Reshaping a minibinder against a Nostoc toprim domain

The target was a toprim domain-containing protein from Nostoc.

Target sequence: MYLGSIPKRREGWFYFHLGGQPTDPVEKVVLLKSPIDAVSFAMLEYQLRGDVPPNRTLYMALDNPKSLPVEQLQHIPNLQVAFDSDDEGNAAARVVKELLPQSKRLKCKADDWNQQLIDYLKQKKQQLRQEQDLSL

Starting binder sequence: SKEKKEELFETTIPLLDLLFKNGASAETIREVVEDFGEEISKKDSDEYSERLIARLFAHFEKVIKKKKSQ

Here is the predicted structure of the unmutated complex.
Amino acid sequence: MYLGSIPKRREGWFYFHLGGQPTDPVEKVVLLKSPIDAVSFAMLEYQLRGDVPPNRTLYMALDNPKSLPVEQLQHIPNLQVAFDSDDEGNAAARVVKELLPQSKRLKCKADDWNQQLIDYLKQKKQQLRQEQDLSL
Amino acid sequence: SKEKKEELFETTIPLLDLLFKNGASAETIREVVEDFGEEISKKDSDEYSERLIARLFAHFEKVIKKKKSQ
Repeated sequence: MYLGSIPKRREGWFYFHLGGQPTDPVEKVVLLKSPIDAVSFAMLEYQLRGDVPPNRTLYMALDNPKSLPVEQLQHIPNLQVAFDSDDEGNAAARVVKELLPQSKRLKCKADDWNQQLIDYLKQKKQQLRQEQDLSL
Repeated sequence: SKEKKEELFETTIPLLDLLFKNGASAETIREVVEDFGEEISKKDSDEYSERLIARLFAHFEKVIKKKKSQ
């Protein structure tokens, strides 16, 4: 569905799109707590998949769950809630679940999505170095 | 720590490039850089952190300038 009227910072929203074409309907939305979390999550997905998402995907950071654009999001089939795994993030995710029952909770295993990205890149870098040493 | 801040910087650069390549506006990219600066400043506001932020802005401005010349 078309989401082009959502203002960036006026309601505490930060967002960007990846995948598909600009005119494609948004088929996936990922909700995060901060802009750094949103870009970290998107990069982690890019690293794991090897490419941007195949479908038009919106990454959205929300400071306040009360700013959630429920009417625009209720038609999104793939709605992922990737707030931090702490008490505040879990409580925010429950609020979203009550308003948008189709949402699915994605919990970060590290302290936040940026730390999880850093951990993944360190592991990937170490694995490549070990493979180079063995090939000698 | 300095190591964690440098790792954050190094992971942010390719992400900004990815966003820009996929049509993100210069304003959107600038907002990411500003949020990066706020996150770094929460831990410690010092000269090293300011230099990391300035390097990120310099990279961003270079990328924007390159796109305009194409």

All structures and changes in binding described here were computed, not measured.

Introducing P14E/N22I into the binder's first helix gave a decline in predicted binding. Neither this variant nor its parent, the starting design, could be placed reliably on the target, so contacts offered no explanation, and neither replacement could be blamed alone.

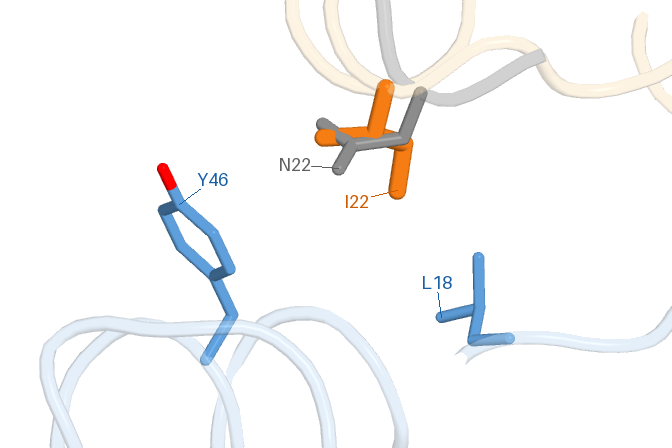
N22I near target Leu18 and Tyr46, with the old binder overlaid on the new pose, the old side chain gray, the new one orange and target residues blue. Here and below, any dashes link polar atoms that lie close in one sampled model; only those that persist from model to model count as bonds in the text.

What D35M produced in the second helix was weaker predicted binding. It exchanged an acid for a flexible, hydrophobic side chain, but the pose remained too uncertain to interpret.

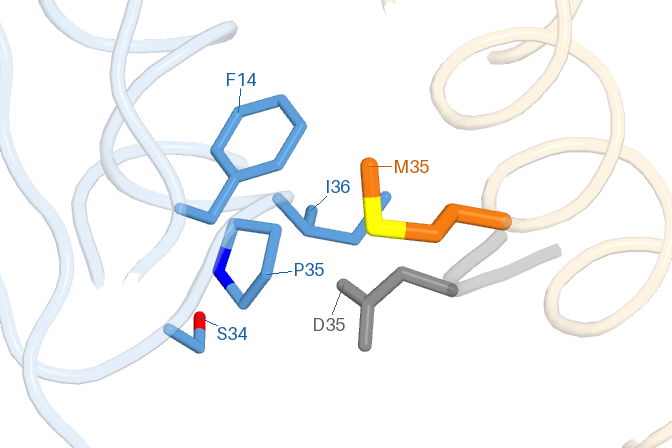
D35M beside target Phe14, Ser34, Pro35 and Ile36.

What L8V/V32G did to modelled binding was weaken it. Trimming a hydrophobic side chain in each of the first two helices may have loosened the binder's own packing, though no dependable complex was available for comparison.

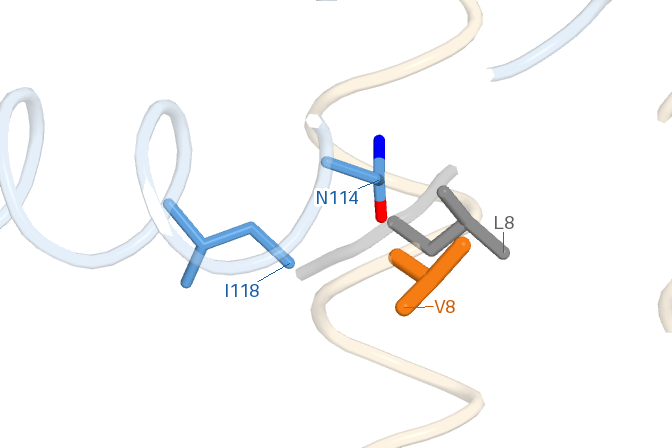
L8V beside target Asn114 and Ile118.

With L18Y in the first helix came a decline in expected binding. A larger, aromatic side chain replaced leucine without settling where the binder sat.

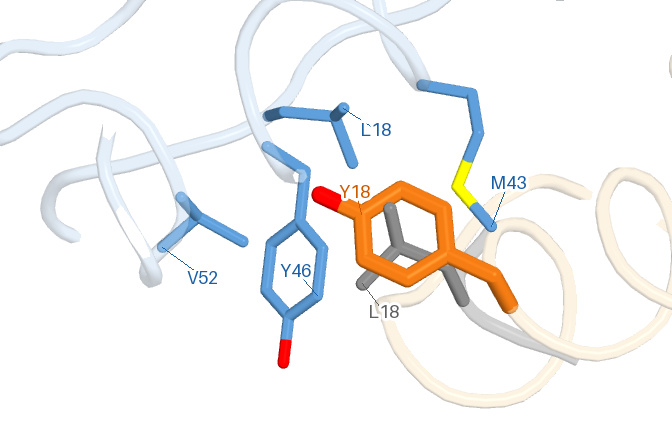
L18Y among target Leu18, Met43, Tyr46 and Val52.

E31W, in the second helix, produced weaker computed binding. It traded a negative charge for a bulky ring, and there were again no trustworthy contacts to explain the loss.

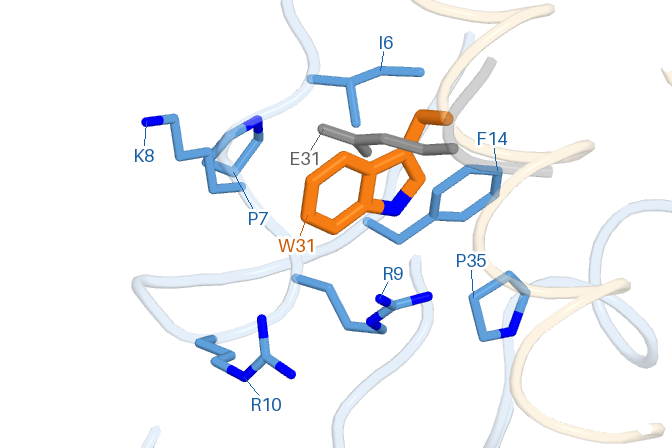
E31W with nearby target residues including Lys8, Arg9, Phe14 and Pro35.

The effect of V32G alone was to weaken predicted binding. Glycine tends to destabilize helices, a possible cause both here and in the earlier pair, but the pose stayed unresolved.

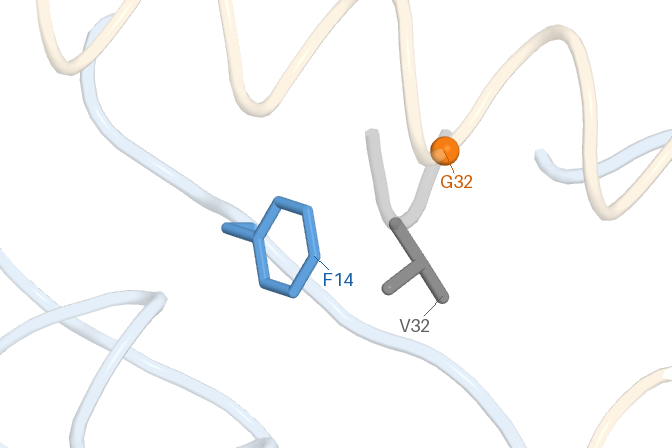
V32G near target Phe14, with the old binder overlaid on the new pose.

Introducing L15Y into the first helix lowered modelled binding. Tyrosine added bulk and a hydroxyl, with unknown consequences for the still uncertain interface. The starting design remained the parent.

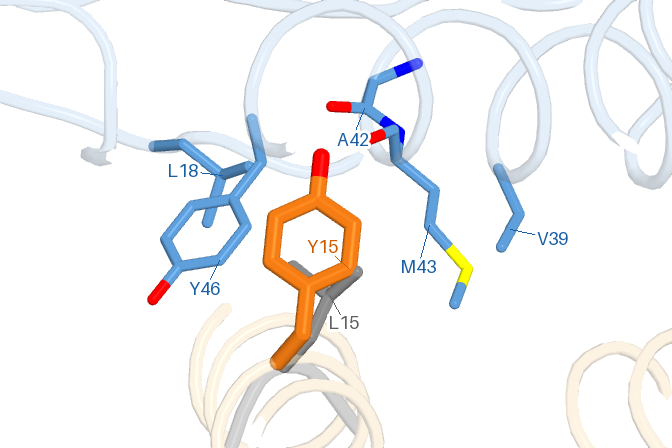
L15Y near target Leu18, Val39, Met43 and Tyr46, with the old binder overlaid on the new pose.

What T28E produced in the second helix was tighter predicted binding, and this variant became the parent. The binder now had a credible pose, in which Glu28 only grazed target Lys8. Opposite charges attract, but so faint a contact did not explain the gain.

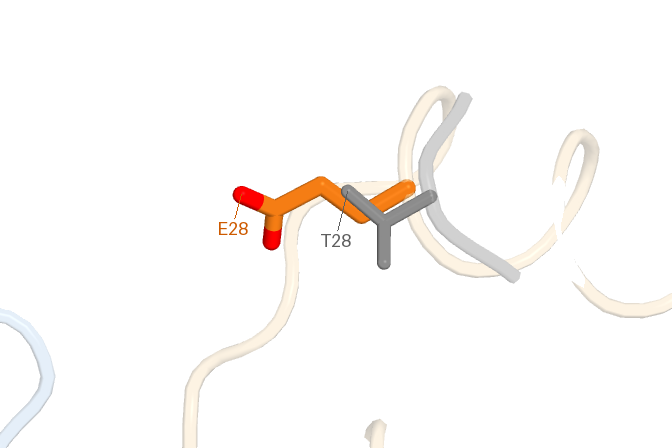
T28E with the old binder overlaid on the new pose and no target residue close enough to draw.

What L8F did to predicted binding was leave it about as it was. In the first helix, Leu8 had rested against target Ile36, and the larger ring also reached Val39 and Asn114. Binder Thr11, however, lost its packing against target Met43, perhaps cancelling the benefit. The parent kept leucine.

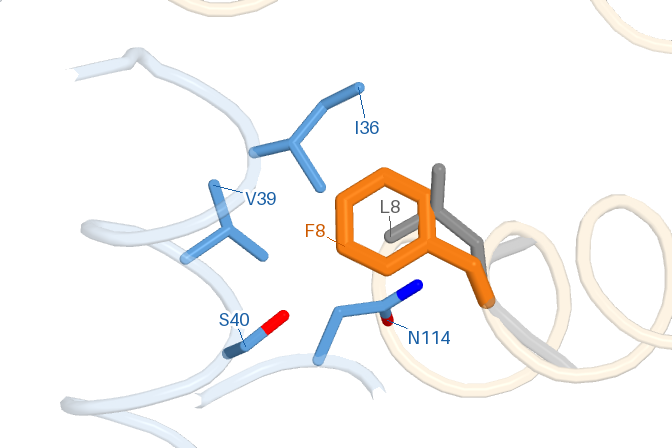
L8F beside target Ile36, Val39, Ser40 and Asn114.

Introducing E39K into the second helix gave no real shift in computed binding. Like the glutamate, lysine lay against target Pro35, and it added packing with Phe14 and a hydrogen bond to the Trp13 backbone. The pose moved, bringing binder Leu18 against target Leu18 while binder Thr11 lost target Met43. The new contacts apparently brought no net advantage, and the variant was dropped.

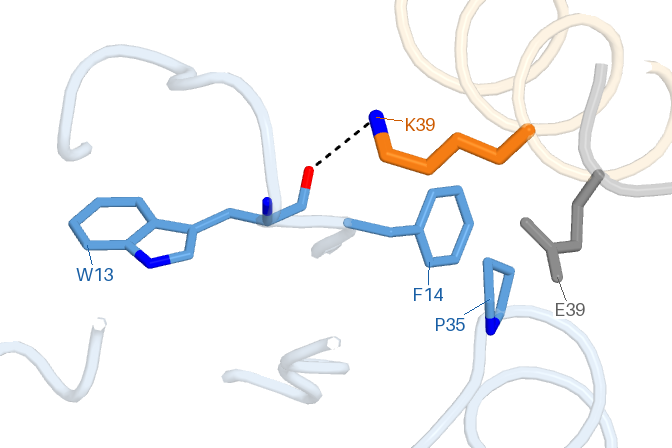
E39K beside target Trp13, Phe14 and Pro35.

E31Q produced essentially unaltered predicted binding and was not kept. Binder Glu31 had packed against target Lys8 and formed a salt bridge with it, whereas neutral glutamine found no lasting partner. Either that bridge was worth little, or a new hydrogen bond from binder Glu28 to target His17 compensated.

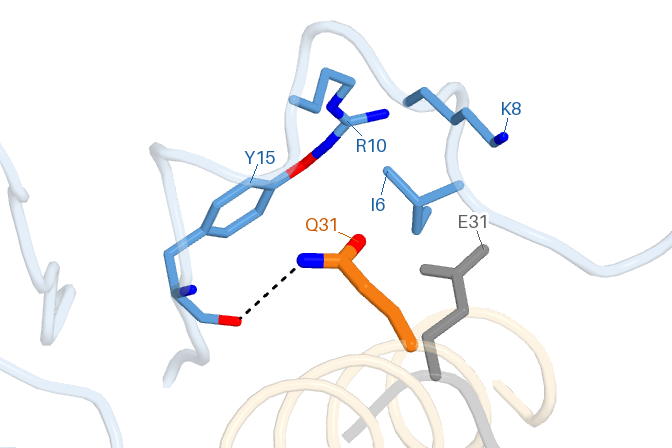
E31Q near target Ile6, Lys8, Arg10 and Tyr15.

E28Q left modelled binding much the same. The light touch of binder Glu28 on target Lys8 disappeared with glutamine, suggesting that the earlier gain here had not depended on negative charge. Both residues suit a helix better than threonine, which might account for it instead. Glu28 stayed.

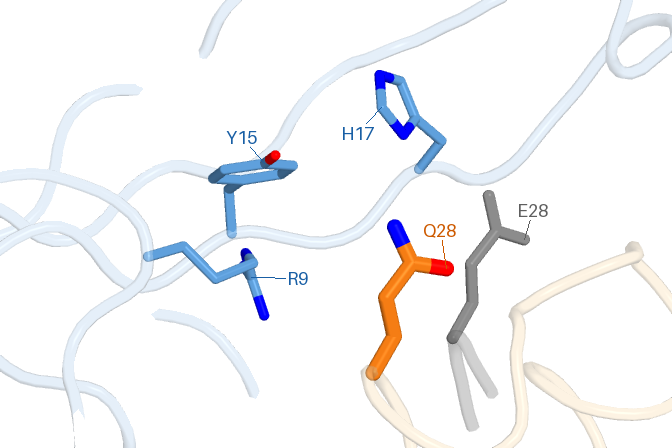
E28Q near target Arg9, Tyr15 and His17.

With E39Q came no appreciable shift in expected binding. Glutamine only brushed target Pro35, where glutamate had packed, and binder Glu28 again gained a hydrogen bond to target His17. Acidic, basic and neutral residues had now fared alike at position 39, so its charge seemed unimportant. The parent was retained.

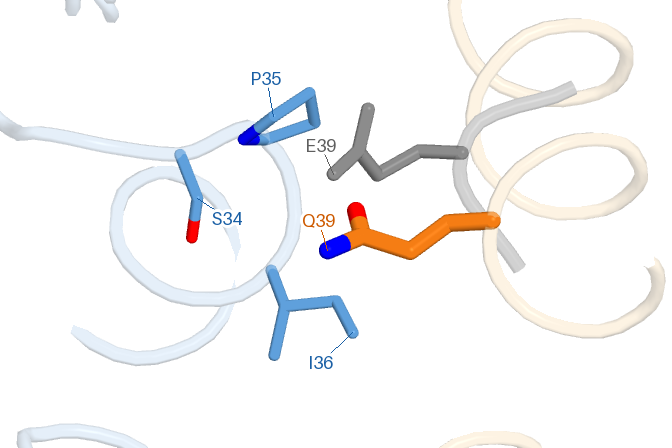
E39Q beside target Ser34, Pro35 and Ile36.

What T11A/D35M produced was tighter predicted binding, and both replacements were carried forward. In the first helix, Thr11 had packed against target Met43 and Leu117, which the smaller alanine scarcely reached. In the second, Asp35 had formed a salt bridge with target Arg9 and leaned on Phe14. Methionine gave up the bridge but covered both Phe14 and Pro35, plausibly a better match for those nonpolar rings.

Elsewhere, binder Pro14 gained packing against target Met43, and binder Glu28 made hydrogen bonds to target His17, including its backbone. The binder lost the bridge from Glu31 to target Lys8, along with the packing of Phe36 on target Val39 and of Glu39 on target Pro35. Neither replacement could take the credit alone, especially as D35M had been unfavorable in the starting design.

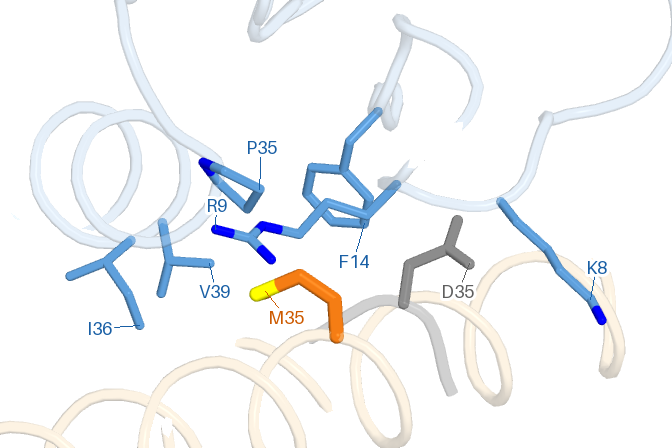
D35M with nearby target residues including Arg9, Phe14 and Pro35.

What K4Q did to computed binding was leave it roughly unchanged. Early in the first helix, Lys4 had skimmed target Asp112, Asn114, Gln115 and Ile118, while glutamine skimmed only Asn114. Such glancing contacts probably contributed little, and the parent kept lysine.

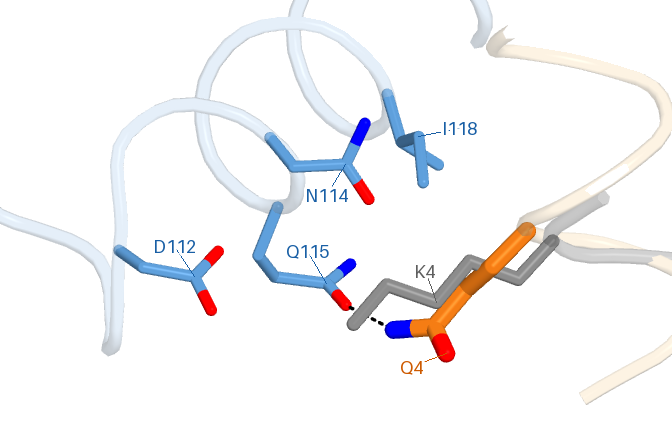
K4Q near target Asp112, Asn114, Gln115 and Ile118.

Introducing E7T into the first helix gave a large improvement in predicted binding. Glu7 had packed against target Ile118, and threonine engaged both Leu117 and Ile118. A short, uncharged side chain bearing a methyl group probably suited this hydrophobic stretch of helix better than a carboxylate, which is costly to remove from water. Packing also appeared between binder Glu3, Leu8 and Ala11 and target Ile118, Val39 and Met43, respectively, as though the helix had settled closer. This variant became the parent.

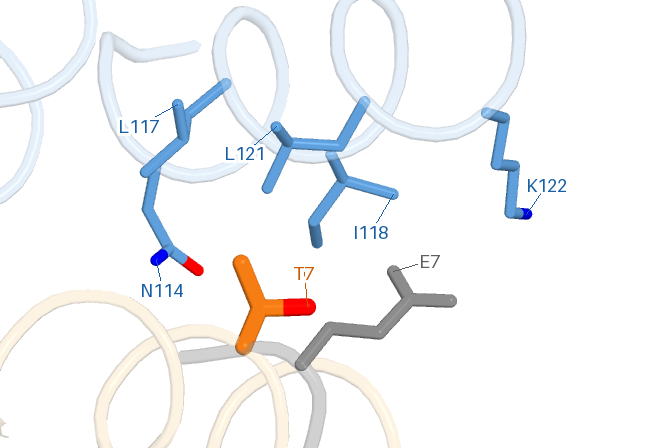
E7T among target Asn114, Leu117, Ile118, Leu121 and Lys122.

L8F, made on this parent, produced tighter modelled binding and was kept. Phenylalanine touched the same target residues as leucine, Ile36 and Val39, so new partners did not explain the gain. The ring may have filled the space more fully once binder positions 7 and 11 were smaller. Its earlier neutral result showed that a replacement's value can depend on the parent.

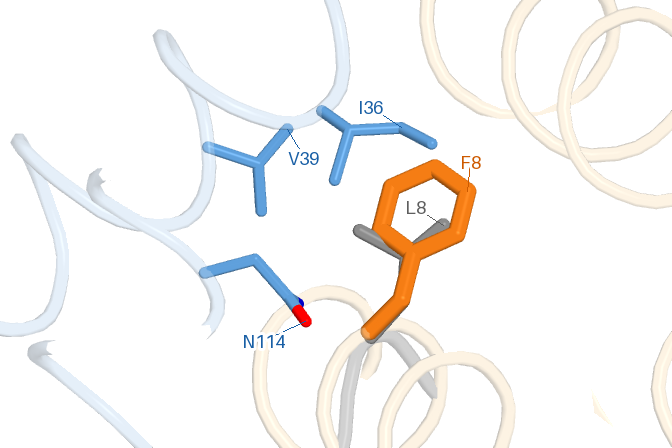
L8F beside target Ile36, Val39 and Asn114.

This variant, E7T/L8F/T11A/T28E/D35M, was the best overall, with a confidently modelled interface and far better predicted binding than the starting design.

Final binder sequence: SKEKKETFFEATIPLLDLLFKNGASAEEIREVVEMFGEEISKKDSDEYSERLIARLFAHFEKVIKKKKSQ

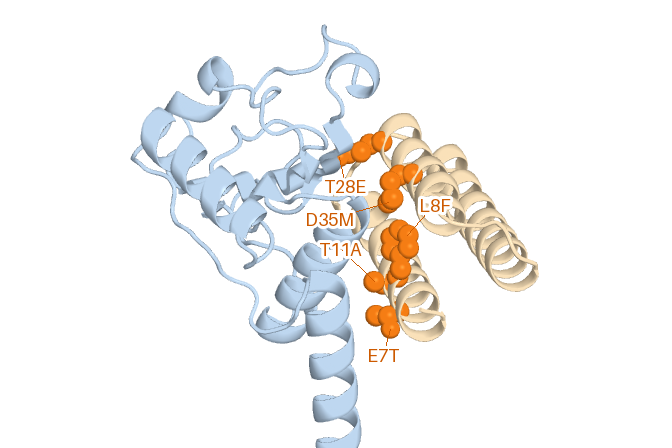
The final complex, with the target pale blue, the binder pale orange and side chains that differ from the start as orange spheres.

Against this target, the predictions favored a first helix with a largely nonpolar face: compact Thr7 against target Leu117 and Ile118, aromatic Phe8 against Ile36 and Val39, and small Ala11 with Pro14 against Met43. Binder Leu15, Leu18 and Leu19 extended that face over target Phe16, Leu18, Val39, Met43 and Tyr46. Polar contacts framed it. Binder Glu3 and Lys4 formed salt bridges with target Lys122 and Asp112, respectively, and binder Asn22 hydrogen-bonded to target Arg56 and the backbone of the loop at Gly19 and Gly20.

On the second helix, the favored design placed a long polar residue, Glu28, at the target strand bearing Phe16 and His17, with hydrophobic Val32 on target Phe14 and Met35 on Phe14 and Pro35. Met35 and Ala11 were supported only as a pair, and charge at binder positions 4, 28, 31 and 39 mattered little where tested. The clearest thing to avoid was glutamate at position 7, facing hydrophobic target residues. More tentatively, since their poses were uncertain, the predictions disfavored glycine at binder position 32, tyrosine at 15 or 18, tryptophan at 31 and the P14E/N22I pair.